Scientist: The target is the bacterial UPF0235 protein WQQ_16460: MSATRLRLRVSPKASSNRLVGWHGEALKLRVTAAPERGKANDAVIGLLAEALDVPRQSITLVHGETAQDKIVEIAALDDGEIKRRITAWL

The starting antibody Fv, numbered sequentially along each chain, is: VH: EVKLEESGGGLVQPGGSMKLSCATSGFTDDIPRIDWVRQSPEKGLEWVAEIFDKQNGSATYYAESVKGRFTISRDDSKRRVYLQMNTLRAEDTGIYYCTGYDRRLLAYAYWGQGTLVTVSA VL: DVVMTQTPLSLPVSLGNQASISCRSSQSLSRKIFGQVLHWYLQKPGQSPKLLIYKASNRASGVPDRFSGSGSGTDFTLKISRVEAEDLGVYFCSQSAYFPPTFGSGTKLEIK

A model of the two together, with the target as the first chain:
């Protein structure tokens, strides 16, 4: 099973962790964690793992460690299934 | 006021085809995600198919029992959703409801009155 | 698929008395950021189902406050504090926490 890449736009220091919606192929989301290295990224991975119903280790940040525009790689789900699981919560 | 109205049901022989229509009105924005749910005495309420809103690419998903035989589609300009049912089986018999999914509630907030599909030799 | 088990299947009740309906799921319906993704629907005689309670405990618009939902995880309860004739019908629990959405078998509320 190949891994699928997903583009993210992350807004830190929000009032809650939540999925915001799709903007083109990018998923917009908010996290409460400060933009400090590591904290926001952990919150992003946690939020995605919950929404996708996958283990956290299935999700790897592959680009944008310190940026609001990020790319994650998700094991064992194809693009269509990722979109279905995420969109169910929007 | 949101309204959903199903049509197109009736009697059909096994192996036959039928197309259901769901007329929608009263949504202030684009038509939301629409699901078909069926009801039979044997299986109760059973989810059949879903089609997401236009902004989410009108993506479609199906119950395993109907995958490959049924196709859900939408025509947003006519504000209608359709369910094309092919290779019908006796176990497809039931009342078919068109439902409006409310993503804030995560639930089916709107239901039509249903249309009866009977698959019998 | 998540199996939804309702008890009782038939519930005779006198008008004015309390009714209580149970729904159990084969796996937890608690989604940390989404809540308890369990809903209740009422199908009155000759009608289609209508949303009654969403996310375990929230009344849908127009639902009287004699209806209350509670529970979490795998165990959920719908209570009607004082049953009225208009409450008769079949009650279904449903989950949308996991694909595919699934429904309970229903509980028929009847006047005895």

Colleague: Every structure and binding outcome here comes from computation rather than experiment.

Scientist: Does light V37→L, in CDR-L1, make a better or a worse predicted binder?

Colleague: A better one. Both side chains rest against the target's W89, and the longer leucine probably fits that broad ring more snugly. This candidate becomes the parent.

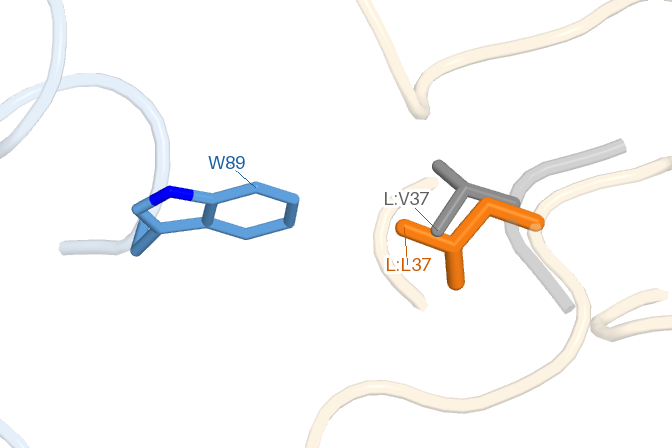
Light V37→L beside target W89, with the old side chain gray, the new one orange and the target blue. These views use one predicted model apiece and draw its polar contacts as dashes; some don't hold up in repeat predictions, and the text doesn't count them.

Scientist: How is predicted binding affected by light R31→K with light F99→V?

Colleague: Very negatively, and no reliable pose emerges. In the parent, light R31 hydrogen-bonds to the backbone of target E50 and A51 and lies against W89, while light F99 in CDR-L3 meets target R84. Lysine keeps the charge but lacks arginine's flat, hydrogen-bonding tip, and valine has no ring. Either could be responsible.

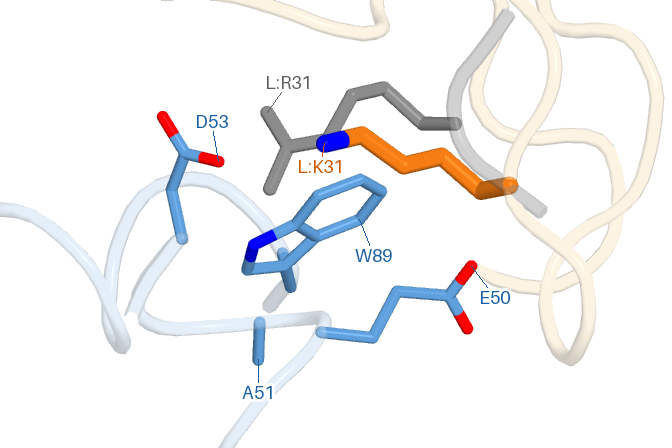
Light R31→K with target E50, A51, D53 and W89.

Scientist: Is the candidate with light K32→R and L37→I expected to hold the target more tightly?

Colleague: Seemingly not; its grip stays similar. Isoleucine still meets target W89, while arginine only grazes target E50, where lysine sat closely. Both conservative mutations appear tolerated together, but the parent stays.

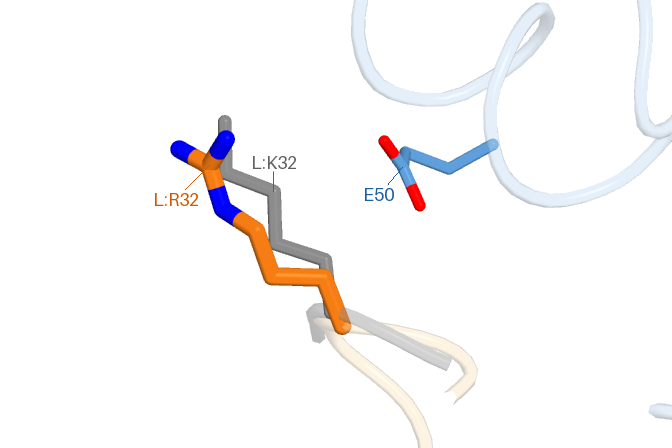
Light K32→R beside target E50.

Scientist: Describe the change in predicted affinity from heavy R103→I with light R31→A.

Colleague: It falls steeply, leaving no trustworthy pose. Heavy R103 in CDR-H3 lay against target L90, and isoleucine has less reach. Alanine cannot make light R31's side-chain hydrogen bonds. Their effects can't be separated here.

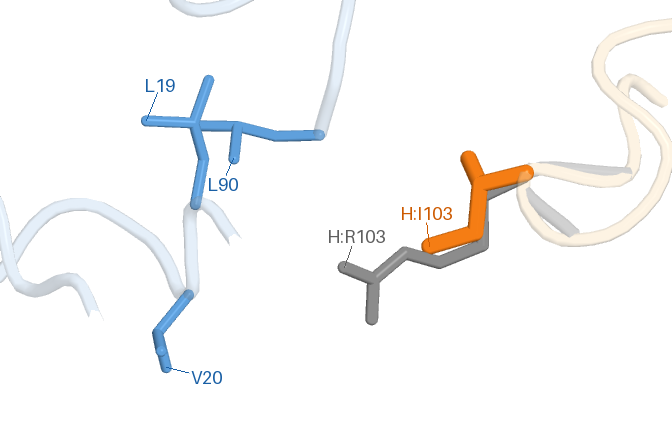
Heavy R103→I, overlaid on the parent's pose, with target L19, V20 and L90.

Scientist: Do light I33→L, S96→M and Y98→F give a better or a worse predicted binder?

Colleague: A worse one. Light L33 keeps target L47 and adds E50, while light positions 96 and 98 still only brush target W89 and D53, respectively. Hydrogen bonds appear from heavy Y101 to target A88's backbone and from light K32's backbone to target E50, but light F34 loses target A51. That loss may matter, though the contacts don't clearly explain the decline.

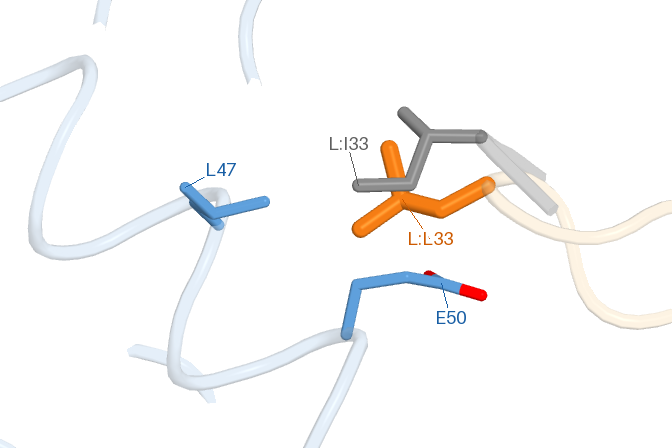
Light I33→L with target L47 and E50.

Scientist: What do heavy R33→E and light R31→I do to modelled binding?

Colleague: They hurt it badly, and the pose becomes uncertain. Heavy R33 in CDR-H1 had no stable target contact, though reversing its charge could matter. The likelier cause is that isoleucine cannot replace light R31's hydrogen bonds.

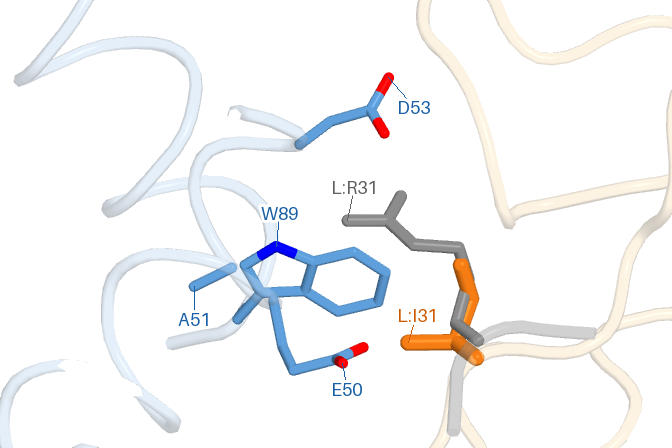
Light R31→I, overlaid on the parent's pose, with target E50, A51, D53 and W89.

Scientist: With heavy F52→Y and Q55→A, both in CDR-H2, is the predicted grip tighter?

Colleague: Seemingly yes, by a large margin, so this becomes the parent. Tyrosine sits against target T87 and A88 just as phenylalanine did, and alanine gives up glutamine's faint touch on target W22. The hydroxyl may suit that partly polar surface, but the contacts don't account for the gain or assign it to either mutation.

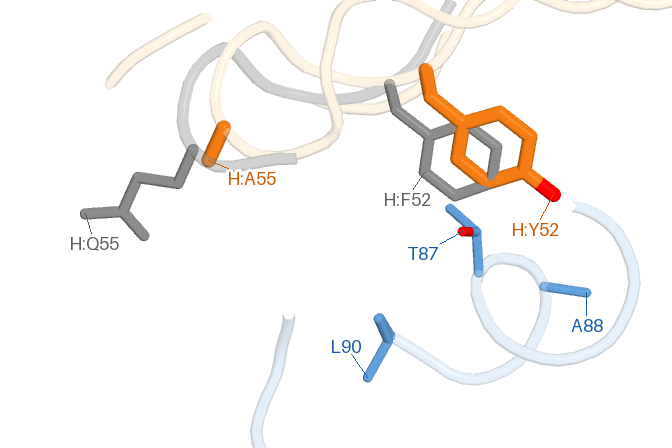
Heavy F52→Y and Q55→A with target T87, A88 and L90.

Scientist: Describe the predicted affinity after heavy R104→D and light S30→T.

Colleague: It holds steady, and the parent is retained. Neither original residue has a lasting target contact. The aspartate just reaches target R18, apparently too marginally for the opposite charges to help, and the threonine stays clear.

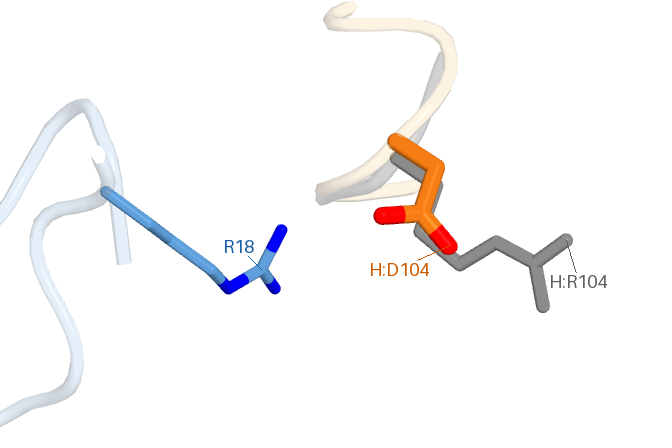
Heavy R104→D near target R18.

Scientist: Is the light F99→L candidate a better or a worse predicted binder?

Colleague: A worse one. Leucine keeps the contact with target R84 and even adds A88. A flat aromatic face probably suits the arginine better than a branched side chain does, so touching more residues needn't help.

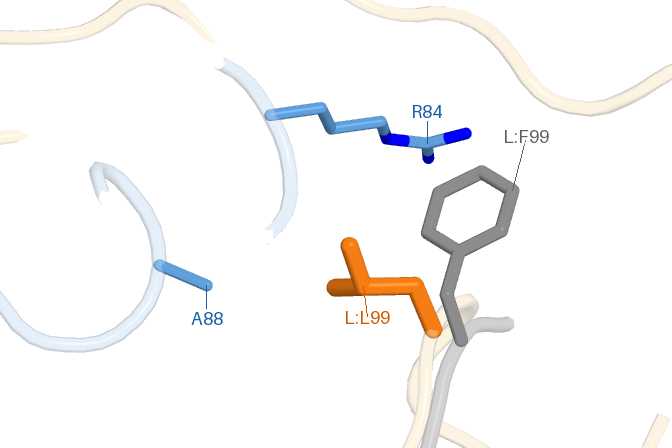
Light F99→L with target R84 and A88.

Scientist: How does modelled binding respond to heavy P32→S, G57→N and R103→K?

Colleague: Positively, making this the new parent. Lysine preserves the contact with target L90, presumably through its hydrocarbon stem. Serine skims L90, which proline didn't, and heavy position 57 stays off the target. Heavy Y52 loses target A88. Replacing proline and glycine may alter the loops' flexibility, but no mutation earns the credit alone.

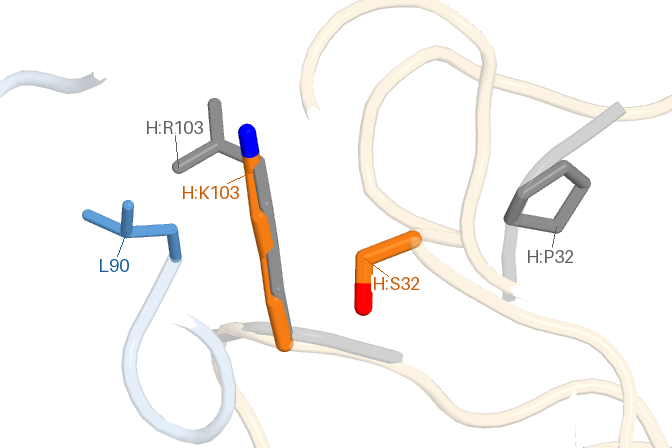
Heavy R103→K and P32→S beside target L90.

Scientist: Is light R31→S predicted to hold on more tightly?

Colleague: Seemingly not; the grip loosens drastically, with no dependable pose. This mutation comes alone, so it shows how much the arginine matters. Serine can hydrogen-bond, but is probably too short to reach target E50's backbone or cover W89.

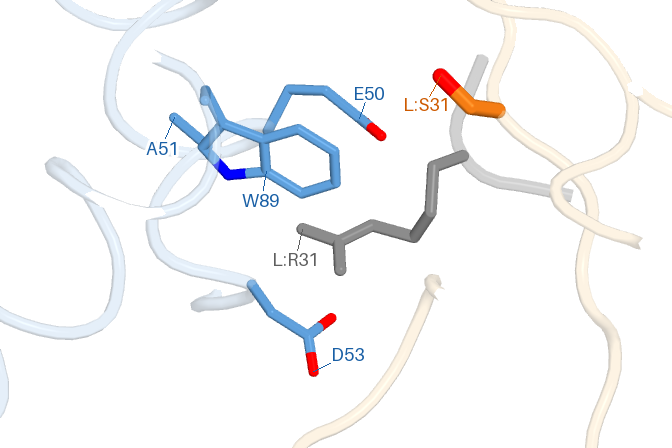
Light R31→S, overlaid on the parent's pose, with target E50, A51, D53 and W89.

Scientist: Describe what light F99→Y does to predicted affinity.

Colleague: It falls sharply. The ring still lies against target R84, so the contacts don't show why. Perhaps the hydroxyl is crowded or buried without a partner. Given the leucine result, this site seems to prefer a plain aromatic ring.

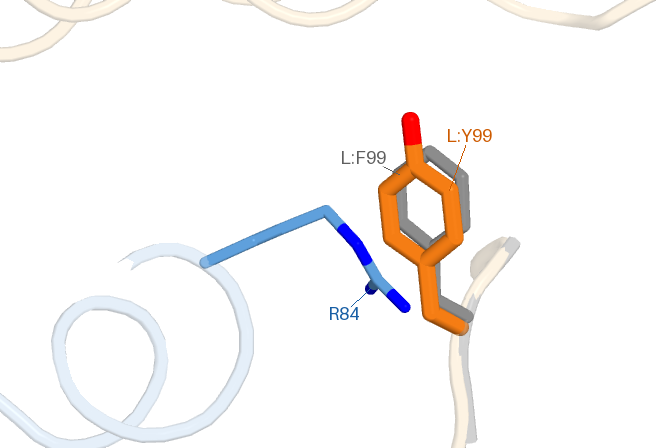
Light F99→Y beside target R84.

Scientist: Do heavy Y52→F and light K32→D leave a better or a worse predicted binder?

Colleague: A far worse one. Phenylalanine keeps target T87, and heavy R33 gains a hydrogen bond to target A88's backbone. But aspartate replaces lysine against target E50, putting negative charges together. Repulsion is plausible, though undoing the earlier tyrosine mutation may contribute too.

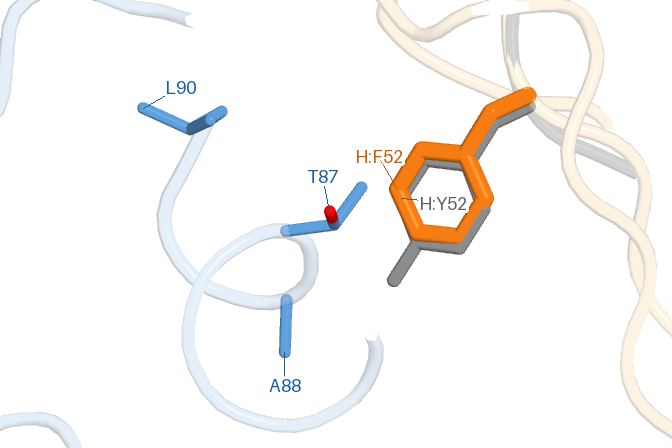
Heavy Y52→F with target T87, A88 and L90.

Scientist: How is predicted binding affected by heavy Y52→L with light K32→R and L37→M?

Colleague: Very negatively; no convincing pose remains. The parent's residues met target T87, E50 and W89, respectively. Arginine at light 32 was tolerated earlier, so suspicion falls on losing the heavy-chain ring or on the more flexible methionine.

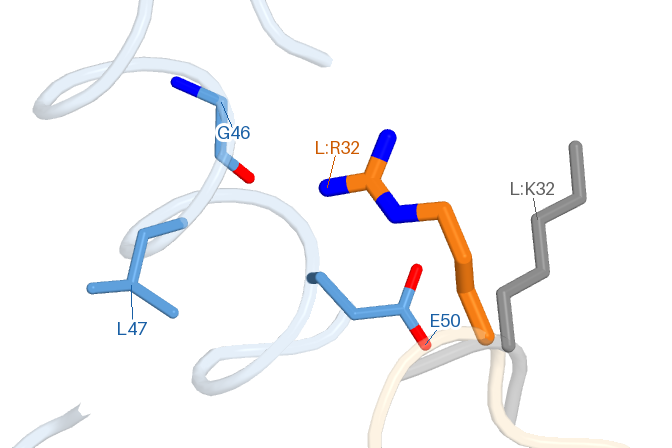
Light K32→R, overlaid on the parent's pose, with target G46, L47 and E50.

Scientist: Is the candidate with heavy S32→D, light R31→Y and light Y98→F expected to grip more tightly?

Colleague: Seemingly not; it is far weaker and has no credible pose. Heavy S32 and light Y98 only grazed target L90 and D53, respectively. Losing light R31 could suffice, since tyrosine might cover target W89 yet miss the hydrogen bond to E50's backbone.

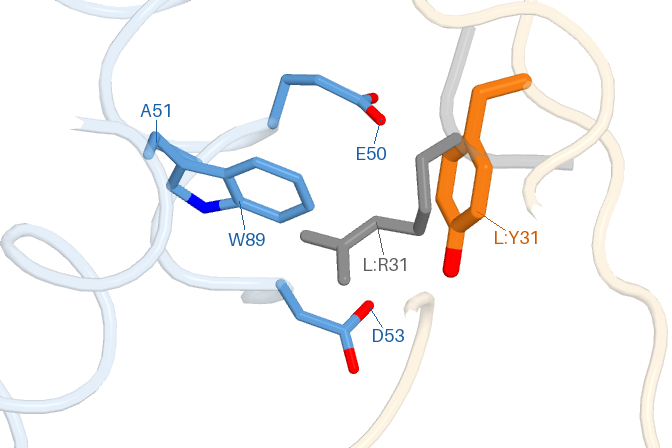
Light R31→Y, overlaid on the parent's pose, with target E50, A51, D53 and W89.

Scientist: Which design comes out best overall?

Colleague: The parent carrying light V37→L and heavy P32→S, F52→Y, Q55→A, G57→N and R103→K. It is predicted to bind far better than the start, with a confidently modelled interface.

Its sequence is: VH: EVKLEESGGGLVQPGGSMKLSCATSGFTDDISRIDWVRQSPEKGLEWVAEIYDKANNSATYYAESVKGRFTISRDDSKRRVYLQMNTLRAEDTGIYYCTGYDKRLLAYAYWGQGTLVTVSA VL: DVVMTQTPLSLPVSLGNQASISCRSSQSLSRKIFGQLLHWYLQKPGQSPKLLIYKASNRASGVPDRFSGSGSGTDFTLKISRVEAEDLGVYFCSQSAYFPPTFGSGTKLEIK

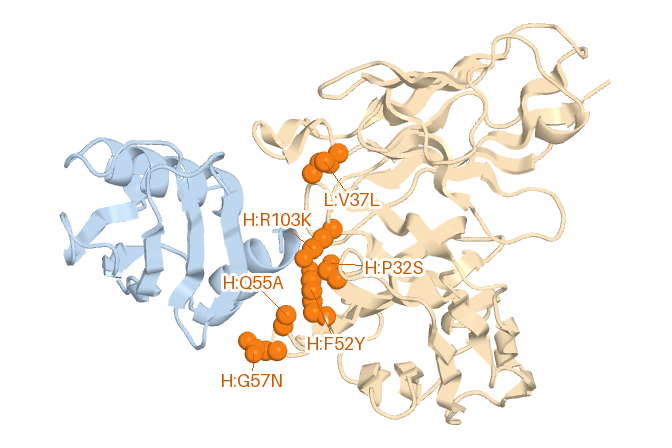
The final complex, with the target pale blue, the binder pale orange and side chains differing from the start as orange spheres.

Scientist: So what does this target want from a binder?

Colleague: The predictions favor covering its helical surface around E50, A51, R84, T87 and W89. Arginine at light 31 bridges target E50's backbone and W89, and every candidate replacing it loses a reliable pose. Target W89 also takes nonpolar packing from light F34 and heavy L106, and prefers leucine to valine at light 37. Target R84 favors phenylalanine at light 99, alongside heavy framework Y61.

Target T87 is met by heavy N56 and an aromatic at heavy 52, tyrosine in the best design. A long lysine or arginine at heavy 103 suits target L90, and a positive residue at light 32, beside light I33, suits target E50. The predictions argue against leucine or tyrosine at light 99 and, less certainly, against an acid at light 32 or losing the ring at heavy 52.